# Tuning a nanobody against an Actinomycetes SCP2 domain-containing protein

The starting design is a 117-residue nanobody that sits across a helix and a neighbouring strand of its target, an SCP2 domain-containing protein from Actinomycetes. All structures and binding effects described here are computed, and none is measured.

Target sequence: MAKFGTVEVYEEMGKVLNDDDEWINKRGTKISYSMVFDYGEPVDKAFYTRFESGRVTDVHELDSRGEIEADFVIAGSADVWRGVLTNTIDPTVALTRGQLKVKGKMATLLKNMNAFKYVIEKMSQIPLD

Starting nanobody: QVQLVESGGGLVQAGGSLRLSCAASGITFSKNTMAWYRQDPGKQRALVARISRFDFTKYDDSVKGRFTISRDNAKNTVHLQMNSLKPEDTAVYYCNAKFSRTGESYWGQGTQVTVSS

The predicted pose of the binder on its target:
């Protein structure tokens, strides 16, 4: 159980992925990036994650949205993020329509999009309250 | 009410070890991030180590490989094992609890660590 718009979502993501043999041993092995998920109003918070060969090794809420140093910063409104995390908005479509904005190498993000869609599918199975 | 009580500080020679402990009460321990911060005179508190609900850990670069944070949910305690201590590690160390759901943060009173040359 995780509350939308809080770091709980990404802590649960890390637990789910680190316990997932298919992710750790196959689908996620090439994913070694830090990623910040930046939420607009009404959430107005950003959440830092670090992947090391798929393993989630750090998750925390940033103290300030001006302290962003990560391989990718992905920003969107709270509504867009809810749609993405509940698998009702395709993240590739959200990126191409500008609903999600990326700071970082877009080509690298798109190359790994199947891995990230796997993560989103797993996250969609986490109960939100 | 949330209370955090640190212990285990003291005077130690360079190269020695200390183990800090923080006992927590009044919180749902399994739902919090626990951390150790340090404060030098005239400076703001700085993160030393953090451990999340699911044991994700983060260390300041200056202590990586020498310090280990751990938590015991059954005893509502968090620990900082401090090995290979240096005079630069001298500071007041504070325990911190932060609720993941609300972002609310609670602090202990601090414990002095002094490392002599």

Numbering runs sequentially along each chain and follows no antibody scheme. The site is largely acidic. In the binder's CDR2, Arg53, Phe54 and Phe56 gather around target Glu11 on the helix, while Arg50 and Lys58 meet target Asp58 on the strand. CDR3 reaches the helix through Ser100 and Arg101.

Each trial mutates the parent, meaning the best binder so far.

## 1. Ser100→Thr

Ser100 hydrogen-bonds to target Glu11. Introduced into the binder, Ser100→Thr lowers predicted affinity, so the parent stays. The variant has no reliable pose, though the extra methyl group may fit poorly in this version of the interface.

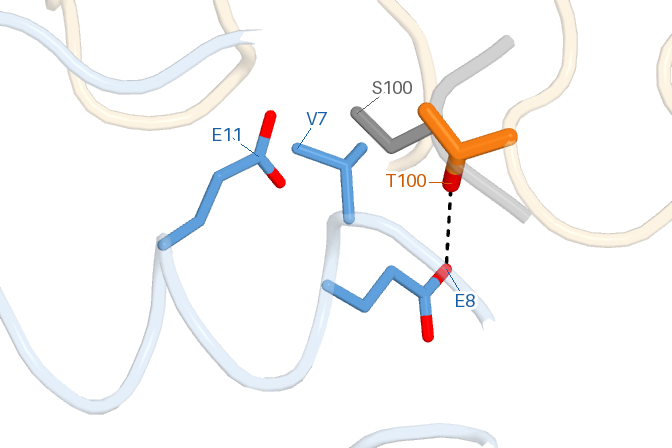
Ser100→Thr near target Val7, Glu8 and Glu11, with the old side chain gray, the new one orange and target residues blue. The close-ups each come from a single predicted structure, whose polar contacts are dashed; the discussion ignores those that don't recur across predictions.

## 2. Arg50→His

Arg50 forms a salt bridge with target Asp58, and both hydrogen-bonds to and rests against target His60. From what the model says, Arg50→His likely diminishes binding. No clear placement emerges. Histidine is shorter and mostly neutral, so it probably cannot replace the salt bridge.

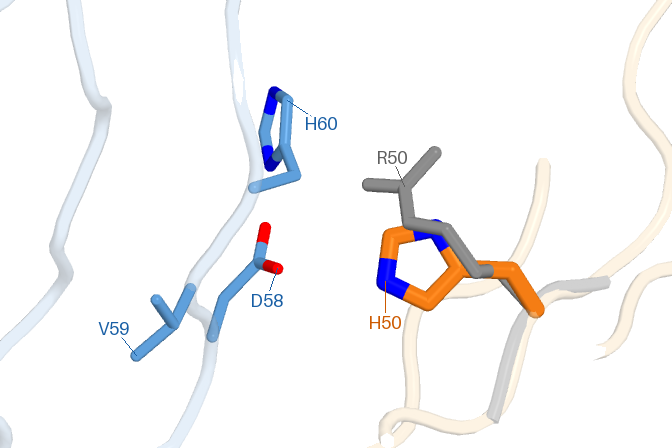
Arg50→His overlaid on the parent's pose, beside target Asp58, Val59 and His60.

## 3. Lys31→Gly/Phe54→Tyr/Arg101→Ser

Lys31 in CDR1 has no lasting contact, and Phe54 lies against target Glu11, Glu12 and Lys15. Arg101 leans on target Lys3 and Glu8 and pairs with Glu8 and Asp129. When you put all three mutations into the binder, predicted affinity falls. The pose is uncertain. Losing Arg101's charge is a plausible cause, but the mutations are not separated.

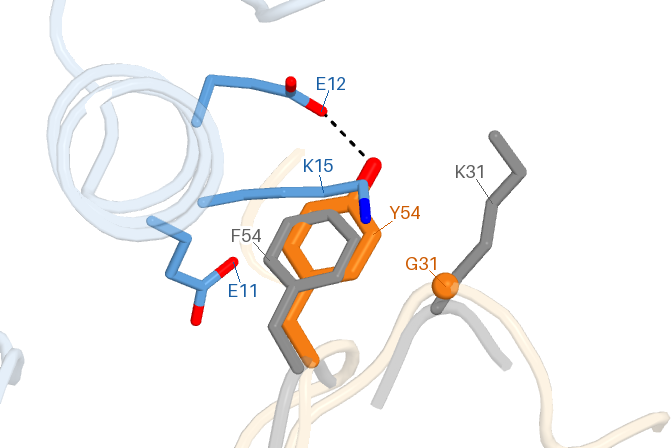
Phe54→Tyr and Lys31→Gly, with target Glu11, Glu12 and Lys15.

## 4. Thr57→Ile

Binder Thr57, in CDR2, only grazes the target's own Thr57. When Thr57→Ile is introduced, the modelled complex is tighter, and this becomes the parent. Isoleucine makes the same marginal contact, so the contacts do not explain the gain.

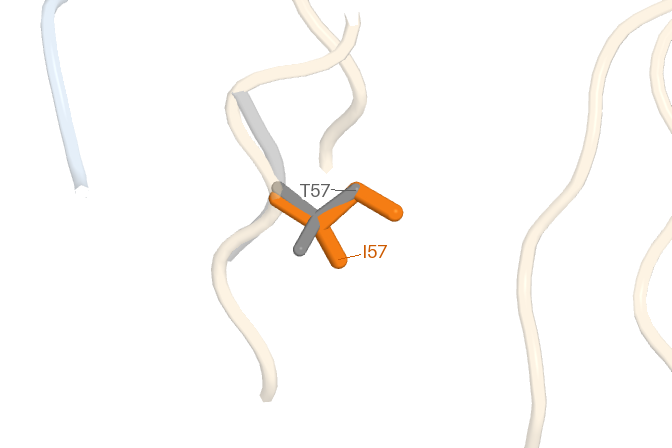
Thr57→Ile, with no target residue near enough to draw.

## 5. Ser100→Thr

Ser100, the hydrogen-bond partner of target Glu11, now becomes threonine alongside Ile57. Predicted binding deteriorates sharply versus the parent. Again the model cannot place the binder with confidence, which suggests that Ile57 does not help accommodate the branched side chain.

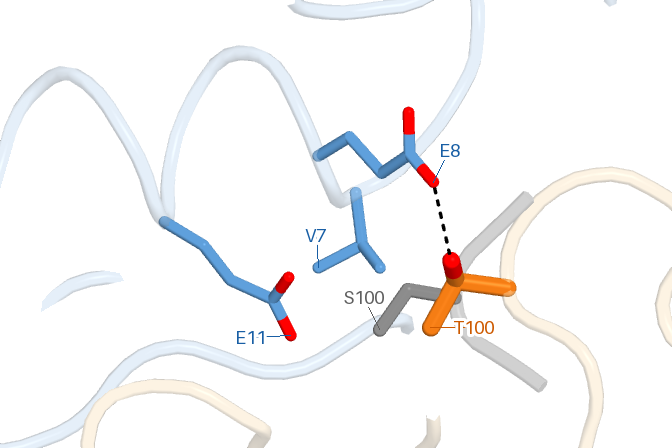
Ser100→Thr beside target Val7, Glu8 and Glu11.

## 6. Lys98→Arg

Here Lys98→Arg is examined, at a CDR3 position that forms a salt bridge with target Asp63. Computed binding is enhanced, and the mutation is carried forward.

Arg98 keeps that salt bridge and adds one with target Glu61, also packing against that residue and hydrogen-bonding to its backbone. The broad guanidinium group probably spans both acidic residues better than lysine's single amine can.

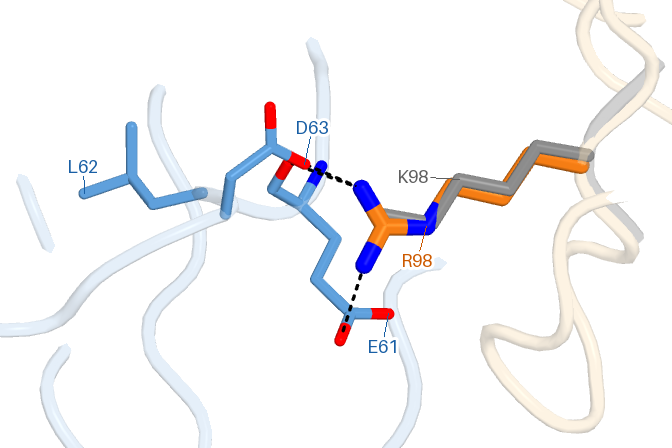
Lys98→Arg with target Glu61, Leu62 and Asp63.

## 7. Asn32→Thr/Phe54→Leu/Ser100→Thr

Asn32 in CDR1 has no persistent contact, Phe54 covers target Glu11, Glu12 and Lys15, and Ser100 bonds to target Glu11. Introduced together, the mutations give a greatly improved predicted affinity, and all three enter the parent.

Thr32 still has no regular partner, and Leu54 covers the same residues as phenylalanine did. Thr100 now packs against target Val7 and Glu8 and hydrogen-bonds to Glu8. Since Ser100→Thr alone loses in both earlier trials, its effect appears to depend on its companions. Perhaps the smaller Leu54, or Thr32, lets the loops settle so that the methyl group fits. No single mutation can take the credit.

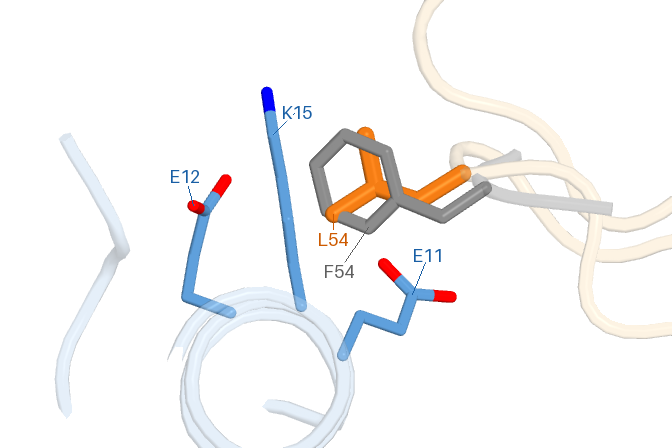
Phe54→Leu against target Glu11, Glu12 and Lys15.

## 8. Arg98→Tyr

Arg98 bridges target Glu61 and Asp63. According to the model, Arg98→Tyr likely diminishes binding a great deal. Tyrosine hydrogen-bonds to Glu61 but forms neither salt bridge. Binder Thr100 also loses its packing against target Glu8, and binder Thr102 its backbone hydrogen bond to target Lys45, so arginine may help position all of CDR3.

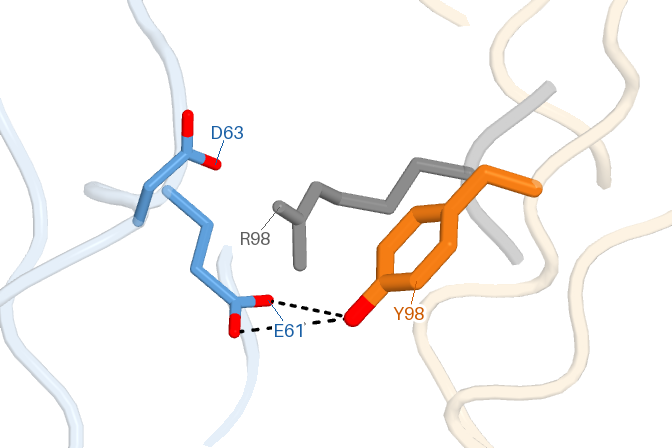
Arg98→Tyr beside target Glu61 and Asp63.

## 9. Ser52→Ala

Ser52 in CDR2 just brushes target Glu11 and Val59. When you put alanine there, predicted affinity falls steeply. Ala52 makes no consistent contact, but so small a change at the interface hardly explains the drop. The hydroxyl might support the loop's shape.

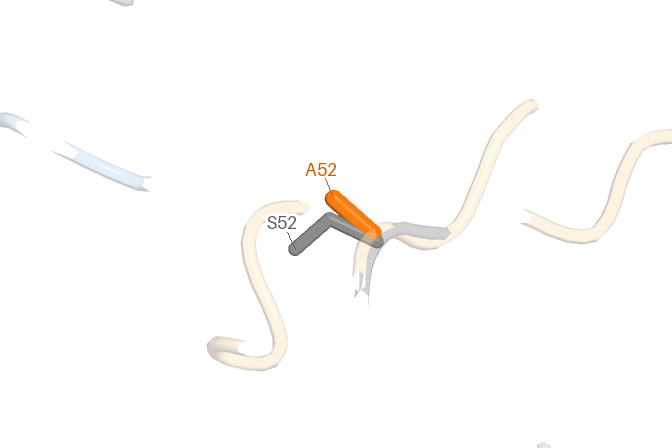
Ser52→Ala, with the parent overlaid on the new pose and no target residue close enough to show.

## 10. Arg98→Asn

The parent's Arg98 lies along target Glu61 and pairs with it and Asp63. When Arg98→Asn is introduced, the modelled complex is much weaker. Asn98 holds no stable contact, presumably because it is short and neutral. Binder Leu54 also parts from target Lys15, and binder Thr102 loses its bond to target Lys45.

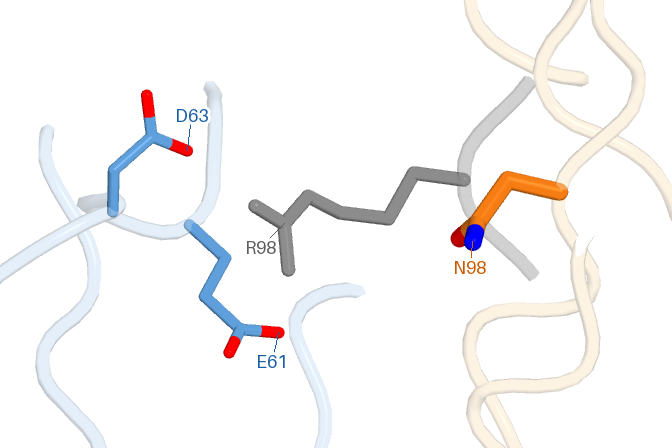
Arg98→Asn with target Glu61 and Asp63.

## 11. Ser52→Gln/Arg98→Pro/Arg101→Tyr

Ser52 skims target Glu11 and Val59, Arg98 pairs with target Glu61 and Asp63, and Arg101 with target Glu8 and Asp129. With all three replaced, predicted binding deteriorates severely versus the parent, and no dependable pose remains. Removing two positive charges from CDR3 probably hurts, and proline may distort the loop, but the individual effects are unresolved.

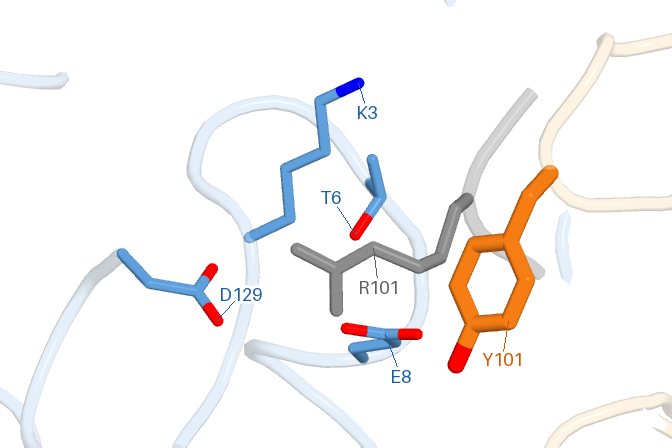
Arg101→Tyr overlaid on the parent's pose, near target Lys3, Thr6, Glu8 and Asp129.

## 12. Arg50→Gln

Here Arg50, the partner of target Asp58 and His60, becomes glutamine. Computed binding is greatly diminished, and the binder's placement is uncertain. Glutamine can still donate hydrogen bonds, so the missing charge or reach is the likely problem.

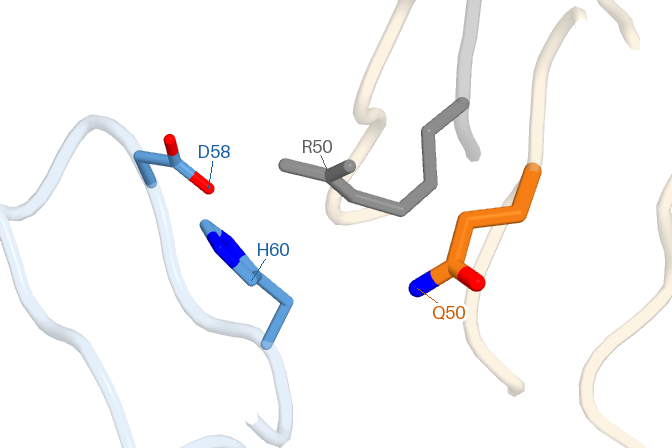
Arg50→Gln beside target Asp58 and His60.

## 13. Lys31→Pro

In the current parent, Lys31 lightly touches target Glu8. Introducing Lys31→Pro gives a badly compromised predicted affinity. There is no trustworthy pose to inspect, but proline's restricted backbone may matter more than that faint contact.

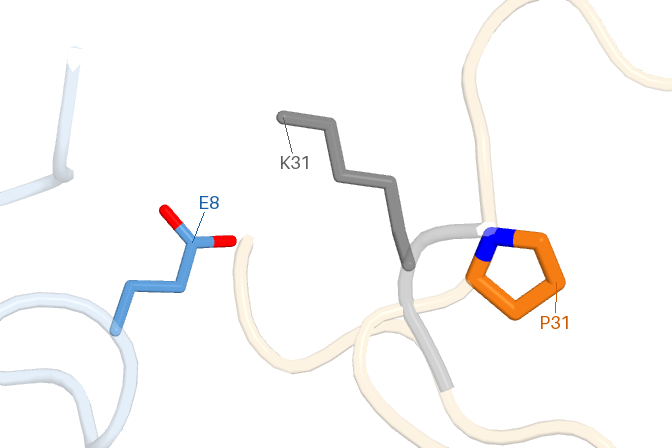
Lys31→Pro near target Glu8.

## 14. Phe56→Tyr/Thr100→Ser/Gly103→Ala

Phe56 sits against target Glu11, Gly14, Val56 and Val59. Thr100 engages target Val7 and Glu8, and Gly103 in CDR3 grazes target Lys45 and Glu61. From what the model says, this combination likely weakens binding by a large margin.

Tyr56 keeps the packing, extends it to target Asp58 and hydrogen-bonds to the target backbone at Glu11 and Lys15. Ser100 returns to target Glu11, Ala103 stays marginal, and binder Thr102 loses its bond to target Lys45. The CDR3 losses may outweigh the new bonds, though any of the three mutations could contribute.

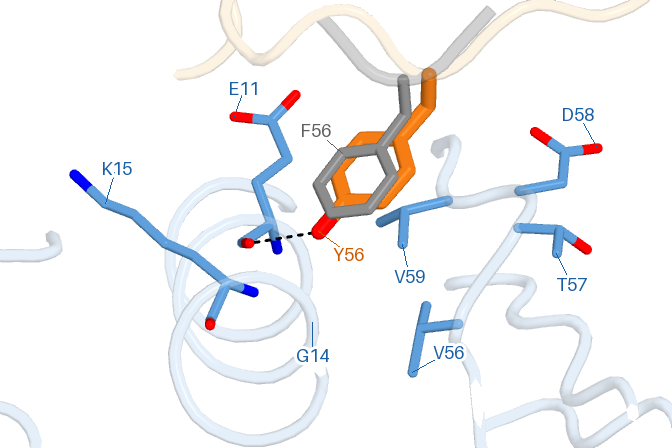
Phe56→Tyr among target Glu11, Gly14, Lys15, Val56, Asp58 and Val59.

## 15. Arg50→Thr

Arg50 meets Asp58 and His60 on the target strand. When you put threonine in its place, predicted affinity falls a long way, and the model finds no convincing pose. Like histidine and glutamine, threonine probably lacks the length and charge that suit Asp58.

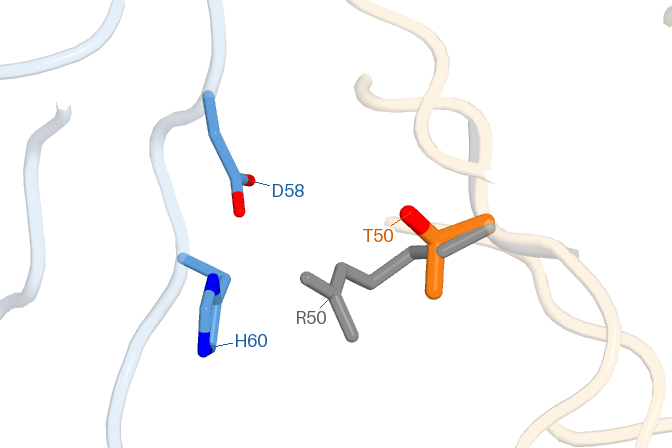
Arg50→Thr overlaid on the parent's pose, with target Asp58 and His60.

## The final design and what the target wants

The best design is the one from trial 7, carrying Asn32→Thr/Phe54→Leu/Thr57→Ile/Lys98→Arg/Ser100→Thr. It is predicted to bind far better than the start, with a confidently modelled interface.

Final nanobody: QVQLVESGGGLVQAGGSLRLSCAASGITFSKTTMAWYRQDPGKQRALVARISRLDFIKYDDSVKGRFTISRDNAKNTVHLQMNSLKPEDTAVYYCNARFTRTGESYWGQGTQVTVSS

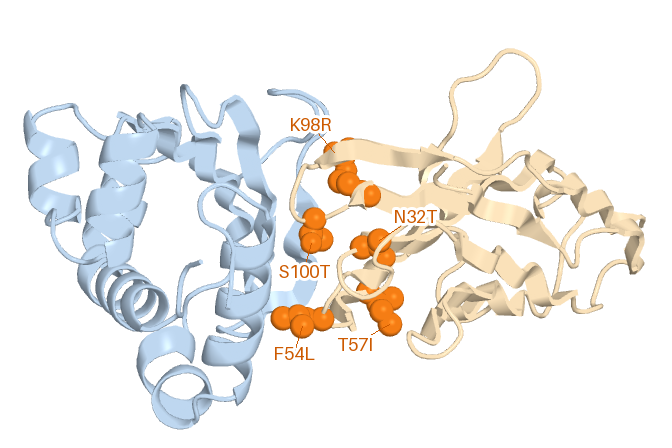
The final complex, with the target pale blue, the binder pale orange and side chains that differ from the start as orange spheres.

The predictions favor long, positive side chains facing this target's acids. Binder Arg50 pairs with target Asp58, and binder Arg98 with target Glu61 and Asp63, and arginine beats every alternative tried at both positions. Binder Arg53 pairs with target Glu11 and Glu12, and binder Arg101 with target Glu8 and Asp129, though neither is tested alone.

Around those charges, the favored binder packs Leu54 on the helix, Phe56 between helix and strand, and Lys58 against target Asp58, while the Thr102 backbone bonds to target Lys45. Ile57 helps for unclear reasons. Thr100 is favored only in the company of Thr32 and Leu54, so keep that set together.

The predictions argue against shortening or neutralizing binder Arg50 or Arg98, removing the Ser52 hydroxyl, or putting proline at position 31, even though the last two positions hardly meet the target.